Side-chain replacements in a nanobody against NrdI

We start with a nanobody, a single antibody domain, modelled against a largely helical patch on the protein NrdI from Alphaproteobacteria. All the structures and binding outcomes that follow are computed, and none has been measured.

Here is the target: MIPIYFYSSGTGNTLKLAEKLDRPVIRIPIRQDDPLPVPDGPFVLMVPTYGDGNGRGIVPKRVIHFLNDPENRKYLRGVVGTGNRNFGTLFCQAARIVAQKCGVPVLHMAELAGTAADVRAINDILARL

And here is the starting nanobody: EVQLVESGGGLVQPGGSLRLSCAASGFEFSGYHMSWVRQAPGKGLEWIGRINFDGDAIYNPSLKSLVTISRDNSKNTLYLQMNSLRAEDTATYYCARNKFSFDPSDDNVLDYWGQGTTVTVSS

This is the structural model for those sequences.
């Protein structure tokens, strides 16, 4: 069963979505001095979009540090985005950037903490990986 | 140490085909996009294309009909297939590793290069 590695600030929406899924979920921690998790097999990344609204700083720094390690990148199989539709064209943009830079697909995009339909879609997509 | 070693160059007739190889060592090959670049005598560098870790390739539009890039991650090897070769395809062909970075200023940066292999297309 392919795990999800996810980033979320505090008790944010991405954490709430991760808690609903029927698979292992591993948090990429917020604090810079907490150790990053180390994948030992294929995984999917779930990442929220953050930024100042002009496109800078969209991918969380902890996610950048996690993916800068090629021993981690080689296991990435896809990205699930979370976001807020109030961002307009930046909706789930972090997921799109990670997918483009790492050469993997965006598997799903969910608004906020996701719906029951989002949970079913994510579980179904990851079961087929 | 990162090493990229090209092979398969040589003399080929116009209209002919040639397959170049690039053996990679000293890094996690499957974690990097890879590029081919060529330099004709007396000319600047011309980017041929890039292949992503998963095997999807992006090509210079002017060369797309002539070349196919592939990789075998289990053998740490990058390939360039060239068909319908013309005299203007005479060049030194380089294998290069794409730098991985989320910094936009590093887009398209090639951080390690092979020594190149020479292809001559001549009657």
């Amino acid at each position: 069963m392919i795990p999800i590695y996810f980033y979320s600030s505090g008790t944010g929406n991405t954490l709430k979505l991760a808690e609903k899924l029927d698979r292992p979920v591993i948090r990429i921690p917020i604090r810079q001095d907490d150790p990053l998790p180390v994948p030992d097999g294929p995984f999917v990344l779930m990442v929220p979009t953050y930024g100042d609204g002009n496109g800078r700083g969209i991918v969380p720094k902890r996610v950048i540090h996690f993916l800068n390690d090629p021993e981690n990148r080689k296991y990435l199989r896809g990205v699930v985005g979370t976001g807020n539709r109030n961002f307009g064209t930046l909706f789930c943009q972090a997921a799109r950037i990670v997918a483009q830079k790492c050469g993997v697909p965006v598997l799903h995009m969910a608004e906020l903490a996701g719906t029951a339909a989002d949970v079913r879609a994510i579980n179904d997509i990851l079961a087929r990986l | 140490e990162v090493q990229l070693v090209e092979s398969g160059g040589g003399l080929v007739q116009p209209g002919g085909s040639l397959r170049l190889s690039c053996a990679a060592s000293g890094f996690e090959f499957s974690g990097y996009h890879m590029s081919w670049v060529r330099q004709a005598p007396g000319k600047g560098l011309e980017w041929i294309g890039r292949i992503n870790f998963d095997g999807d390739a992006i090509y210079n539009p002017s060369l797309k009909s002539l070349v196919t890039i592939s990789r075998d991650n289990s053998k740490n090897t990058l390939y360039l297939q060239m068909n319908s070769l013309r005299a203007e395809d005479t060049a030194t062909y380089y294998c290069a590793r794409n730098k991985f970075s989320f910094d936009p200023s590093d887009d398209n940066v090639l951080d390690y290069w092979g020594q190149g292999t020479t292809v001559t297309v001549s009657s």

Numbering is sequential along each chain, with no antibody scheme. In the binder's CDR1 loop, E28 forms a salt bridge with target K74 and lies near target E71, while Y32 rests on target P70. The backbone of binder G31 hydrogen-bonds to target R73, and binder H33 bonds to the backbone of target K101. From CDR2, F53 leans on target C102. From CDR3, F100 and F102 lie against the target's helices, and D107 pairs with target K101. Each variant is made from the best design so far, the incumbent, and compared with it.

1. E28T+F53L, in CDR1 and CDR2, is predicted to improve binding. Threonine gives up the salt bridge with target K74, but it removes a negative charge beside target E71, hydrogen-bonds to that residue and touches P70. Leucine keeps the contact with target C102 and adds R73. Either replacement could be responsible, and both go forward in the new incumbent.

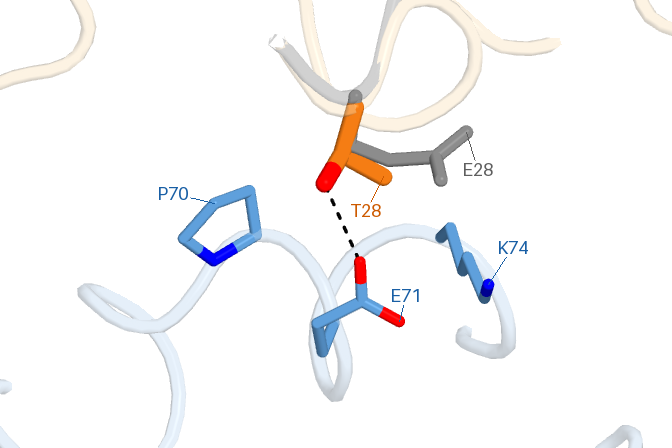
E28T is shown with target P70, E71 and K74, the old side chain in gray, the new one in orange and the target's residues in blue. Dashes in these pictures mark polar contacts in a single prediction; the text follows the consensus of the predictions, so the two can differ.

2. F100V, in CDR3, is expected to hurt. The phenylalanine spans target N68, R73, K101 and C102, whereas valine reaches only R73. Nearby, binder F102 trades target I97 for C102, and binder D103 and D106 gain backbone hydrogen bonds to target K101. These apparently cannot make up for the missing ring, so we keep F100.

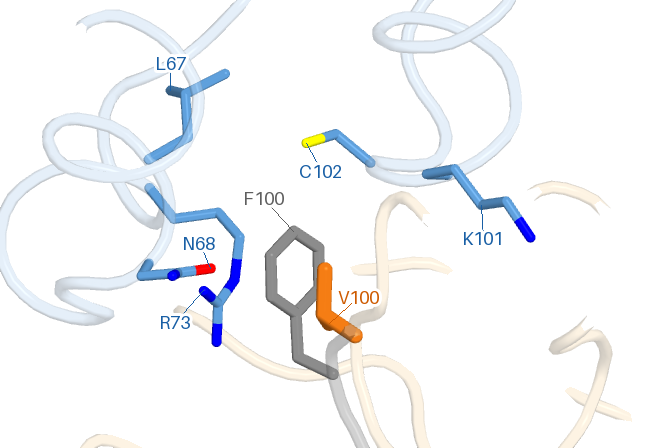
F100V is shown among target L67, N68, R73, K101 and C102.

3. With S30Q in CDR1, the nanobody is about as likely to bind as before, by the model. Serine only grazes target K74, and the longer glutamine lies against it. An added contact evidently need not bring a benefit, and the incumbent stays.

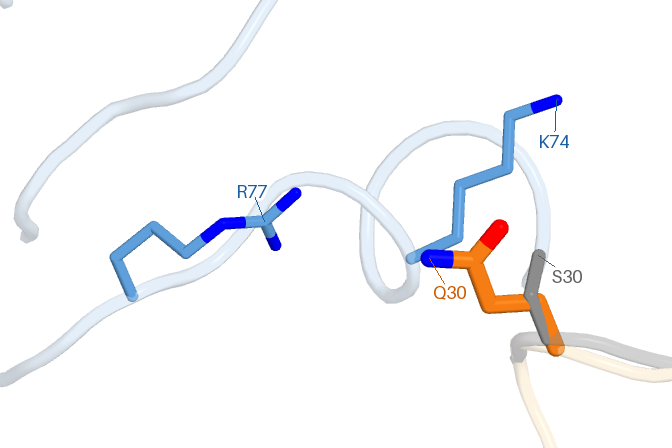
S30Q appears beside target K74 and R77.

4. F102D, in CDR3, is predicted to impair binding severely. The phenylalanine sits among target I64, L67, I97, V98 and K101, a hydrophobic cluster bordered by a lysine. With aspartate, the model finds no reliable placement for the nanobody. Probably a short, charged side chain can neither cover that surface nor afford to shed its water there. F102 stays.

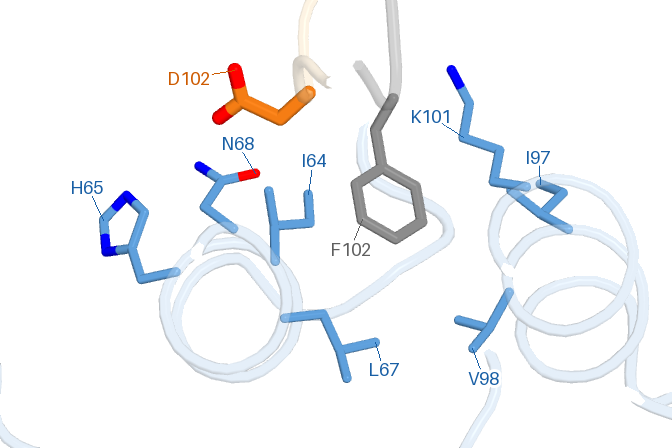
F102D is shown with target residues including I64, L67, I97, V98 and K101.

5. G31F, in CDR1, makes the design far less likely to bind, by the model. In the incumbent, the glycine's backbone comes close enough to hydrogen-bond to target R73, while the variant has no dependable docked structure. A reasonable inference is that this close approach leaves no room for a ring, or that the loop needs glycine's backbone freedom. We keep the glycine.

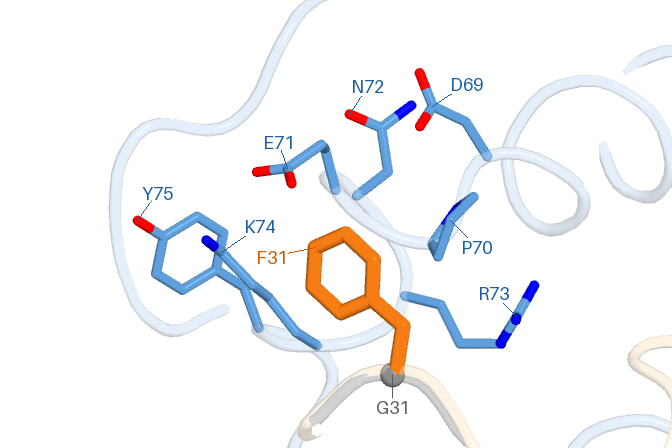
The G31F variant is laid onto the earlier design's pose, near target P70, E71, R73 and K74.

6. F102L+D107K, both in CDR3, is expected to hurt. Leucine holds on to target I64, L67, V98 and K101 but loses I97. The charge reversal removes the salt bridge with target K101, and the new lysine finds no lasting partner, although binder D103 gains a backbone hydrogen bond to K101. We cannot divide the cost between thinner packing and the lost charge pair, and neither replacement is kept.

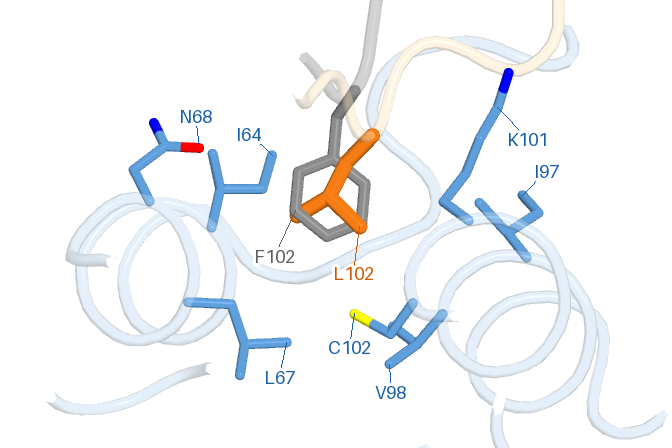
F102L is drawn with target residues including I64, L67, I97, V98 and K101.

7. For F102Y, the prediction is greatly impaired binding. Tyrosine adds just a hydroxyl to the ring that lies among target I64, L67, I97 and V98, yet the complex can no longer be modelled with confidence. The site may be too snug for the extra atom, or may bury it without a hydrogen-bond partner. The incumbent stands.

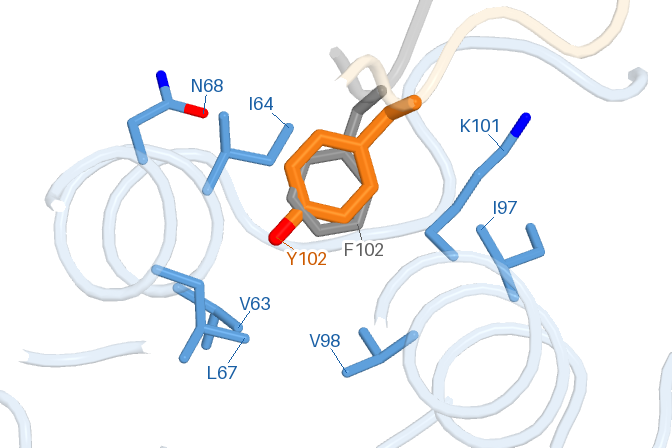
F102Y is shown with its target neighbours, among them I64, L67, I97 and V98.

8. F100Y is expected to hurt badly. The original ring fits against target N68, R73, K101 and C102, and with tyrosine the nanobody's position becomes uncertain. Those mostly polar neighbours might seem to welcome a hydroxyl, but arginine and lysine also have long hydrocarbon stems. Together with the valine result, this suggests a space suited to a plain aromatic ring, so F100 remains.

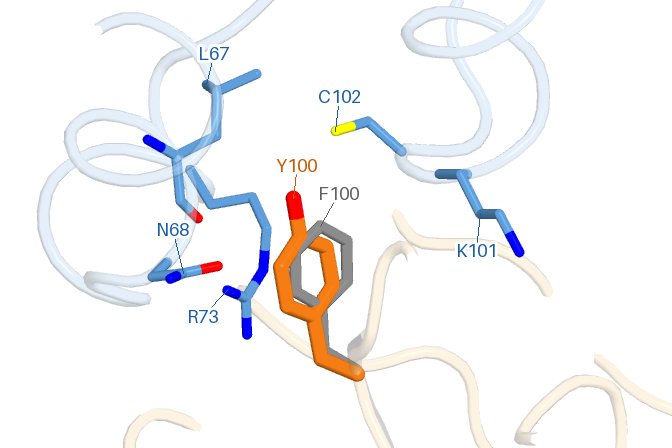
F100Y appears with target L67, N68, R73, K101 and C102.

9. T28D+D107G, in CDR1 and CDR3, is much less likely to bind, by the model. In the incumbent, T28 touches target P70 and hydrogen-bonds to E71, while D107 pairs with target K101. The variant puts an acid back at the first site and removes one from the second. Both could be costly, but we have no trustworthy complex to inspect, and this pair alone cannot separate them. Neither goes forward.

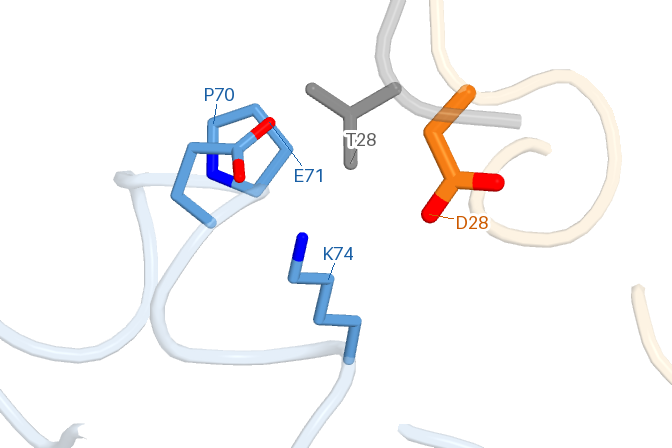
T28D is shown beside target P70, E71 and K74.

10. F102V+P104Y, both in CDR3, is predicted to impair binding sharply. Valine offers the target's cluster around I64 and V98 much less surface than phenylalanine does. The binder's proline only brushes target K101, but its rigid ring may help shape the loop. No convincing arrangement emerges for this variant, and either replacement could be the cause. We stay with the incumbent.

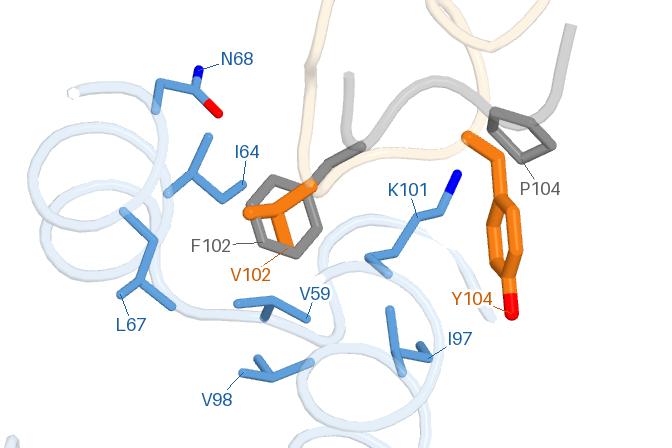
F102V+P104Y is drawn with target residues including V59, I64, L67, V98 and K101.

11. T28D on its own is expected to hurt a great deal. Threonine's contact with target P70 and its hydrogen bond to E71 disappear. Aspartate gains a salt bridge with target K74, but it also sits near the negative charge of E71, much as the starting glutamate did. Repulsion and lost contacts seem to outweigh the bridge. So this replacement is damaging even without D107G, and we keep T28.

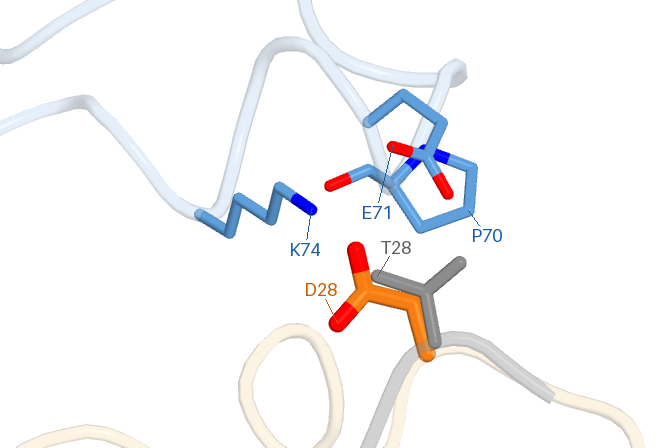
The single replacement T28D appears with target P70, E71 and K74.

12. S101V, in CDR3, leaves the nanobody far less likely to bind, by the model. The binder's serine makes only glancing contact with target K101, and the variant cannot be placed reliably, so the contacts do not explain the result. Since the serine lies between binder F100 and F102, a branched side chain might disturb how the loop presents those rings. S101 stays.

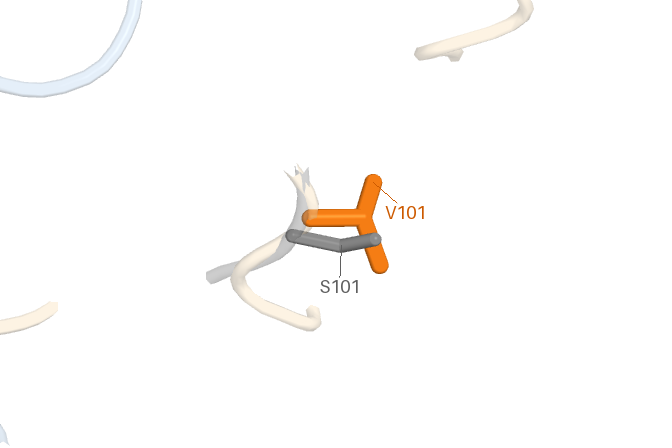
S101V is shown with no target residue close enough to be drawn.

13. H33L, in CDR1, is expected to help. Histidine hydrogen-bonds to the backbone of target K101 and rests against C102, whereas leucine only skims target K101, C102 and G103. Its own contacts hardly explain a gain, but binder F100 now also reaches target L67. Perhaps removing a ring with a polar nitrogen lets CDR3 settle more closely. This variant becomes the incumbent.

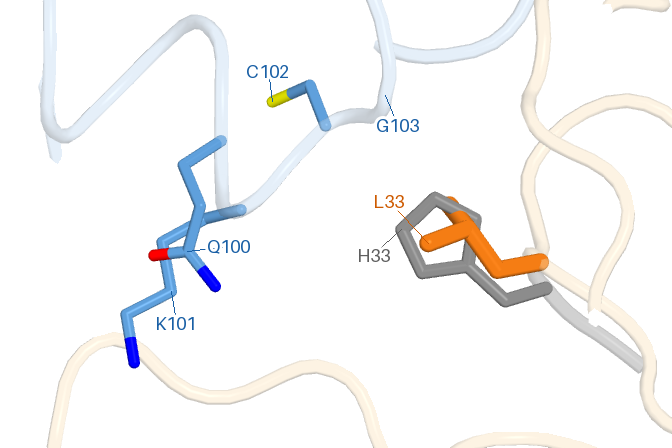
H33L is shown alongside target Q100, K101, C102 and G103.

14. With D54L in CDR2, the design is more likely to bind, by the model. Aspartate has only a faint hold on target G103, V104 and P105. Leucine settles against target R77, V104 and P105, and binder N52 gains a hydrogen bond to the backbone of target G103. Valine, proline and the stem of an arginine plausibly suit a hydrophobic partner better than a carboxylate. We carry L54 forward.

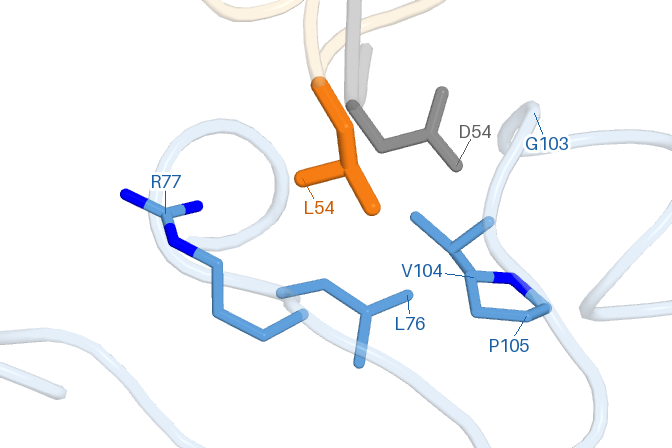
D54L appears among target L76, R77, G103, V104 and P105.

15. L33W is predicted to impair binding. In the current incumbent, the leucine lies against target G103. Tryptophan keeps that contact and restores the hydrogen bond that histidine made to the backbone of target K101. Both residues that make this bond fare worse than leucine, which suggests that fitting a rigid ring here costs more than the bond returns. L33 stays.

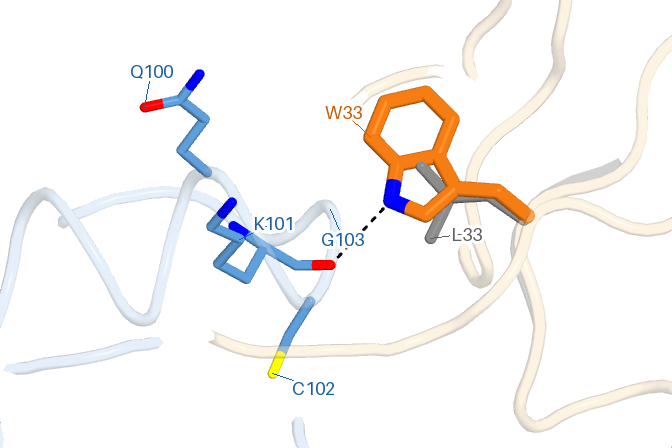
L33W is drawn beside target Q100, K101, C102 and G103.

16. F102A is expected to hurt severely. Alanine removes the ring that contacts target I64, L67, I97, V98 and K101, and the model no longer settles on a credible complex. A methyl group presumably leaves most of that hydrophobic surface uncovered. The incumbent is unchanged.

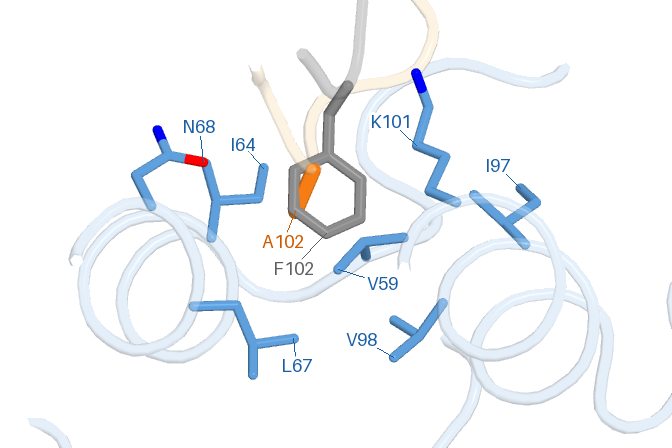
F102A is shown with target residues including I64, L67, I97, V98 and K101.

17. N108G, in CDR3, is predicted to leave binding about the same. Neither asparagine nor glycine makes a persistent contact with the target, which fits a position that contributes little to the interface. We retain N108.

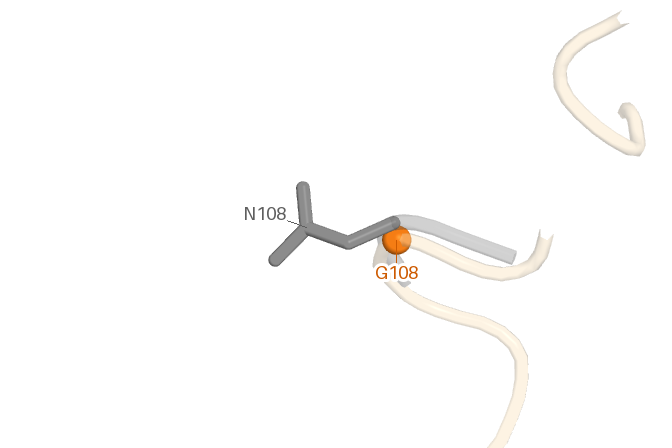
N108G appears with no target residue near enough to be drawn.

The best design overall therefore carries E28T+H33L+F53L+D54L, and by the model it is far more likely to bind than the starting nanobody. Its interface is predicted with confidence.

Here is its sequence: EVQLVESGGGLVQPGGSLRLSCAASGFTFSGYLMSWVRQAPGKGLEWIGRINLLGDAIYNPSLKSLVTISRDNSKNTLYLQMNSLRAEDTATYYCARNKFSFDPSDDNVLDYWGQGTTVTVSS

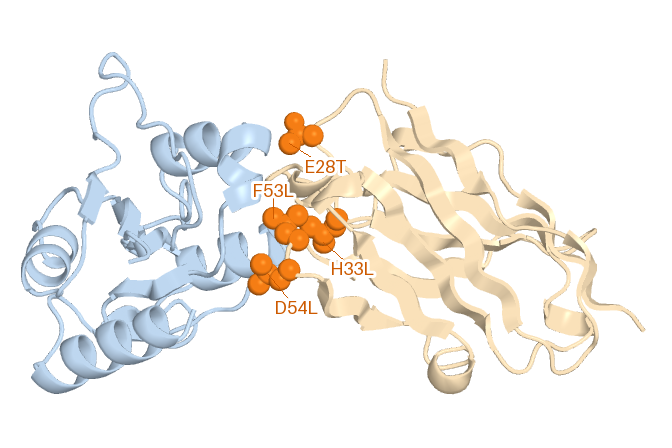
The whole final complex is shown with the target in pale blue, the binder in pale orange and the side chains that differ from the start as orange spheres.

So what does this target want from a binder? Above all, the predictions favor phenylalanine at binder positions 100 and 102. F102 covers the hydrophobic cluster of target I64, L67, I97 and V98, while F100 lies against target L67, N68, R73, K101 and C102. Every variant with a smaller side chain or a tyrosine at either position fares worse. Binder D107 supplies a salt bridge to target K101 and seems worth keeping, although it is never replaced alone.

Around that core, the predictions favor uncharged side chains of modest size. Threonine at binder position 28 hydrogen-bonds to target E71, leucine at 33 sits against target G103, and leucine at 54 covers target R77, V104 and P105. Binder L53 meets target R73 and C102, but its separate contribution is unknown.

The things to avoid, by the model, are an acid at binder position 28, histidine or tryptophan at 33, a bulky ring in place of G31, and valine in place of S101. On this surface, an extra hydrogen bond or salt bridge does not guarantee better predicted binding, so judge each side chain by how its shape and charge suit all of its neighbours.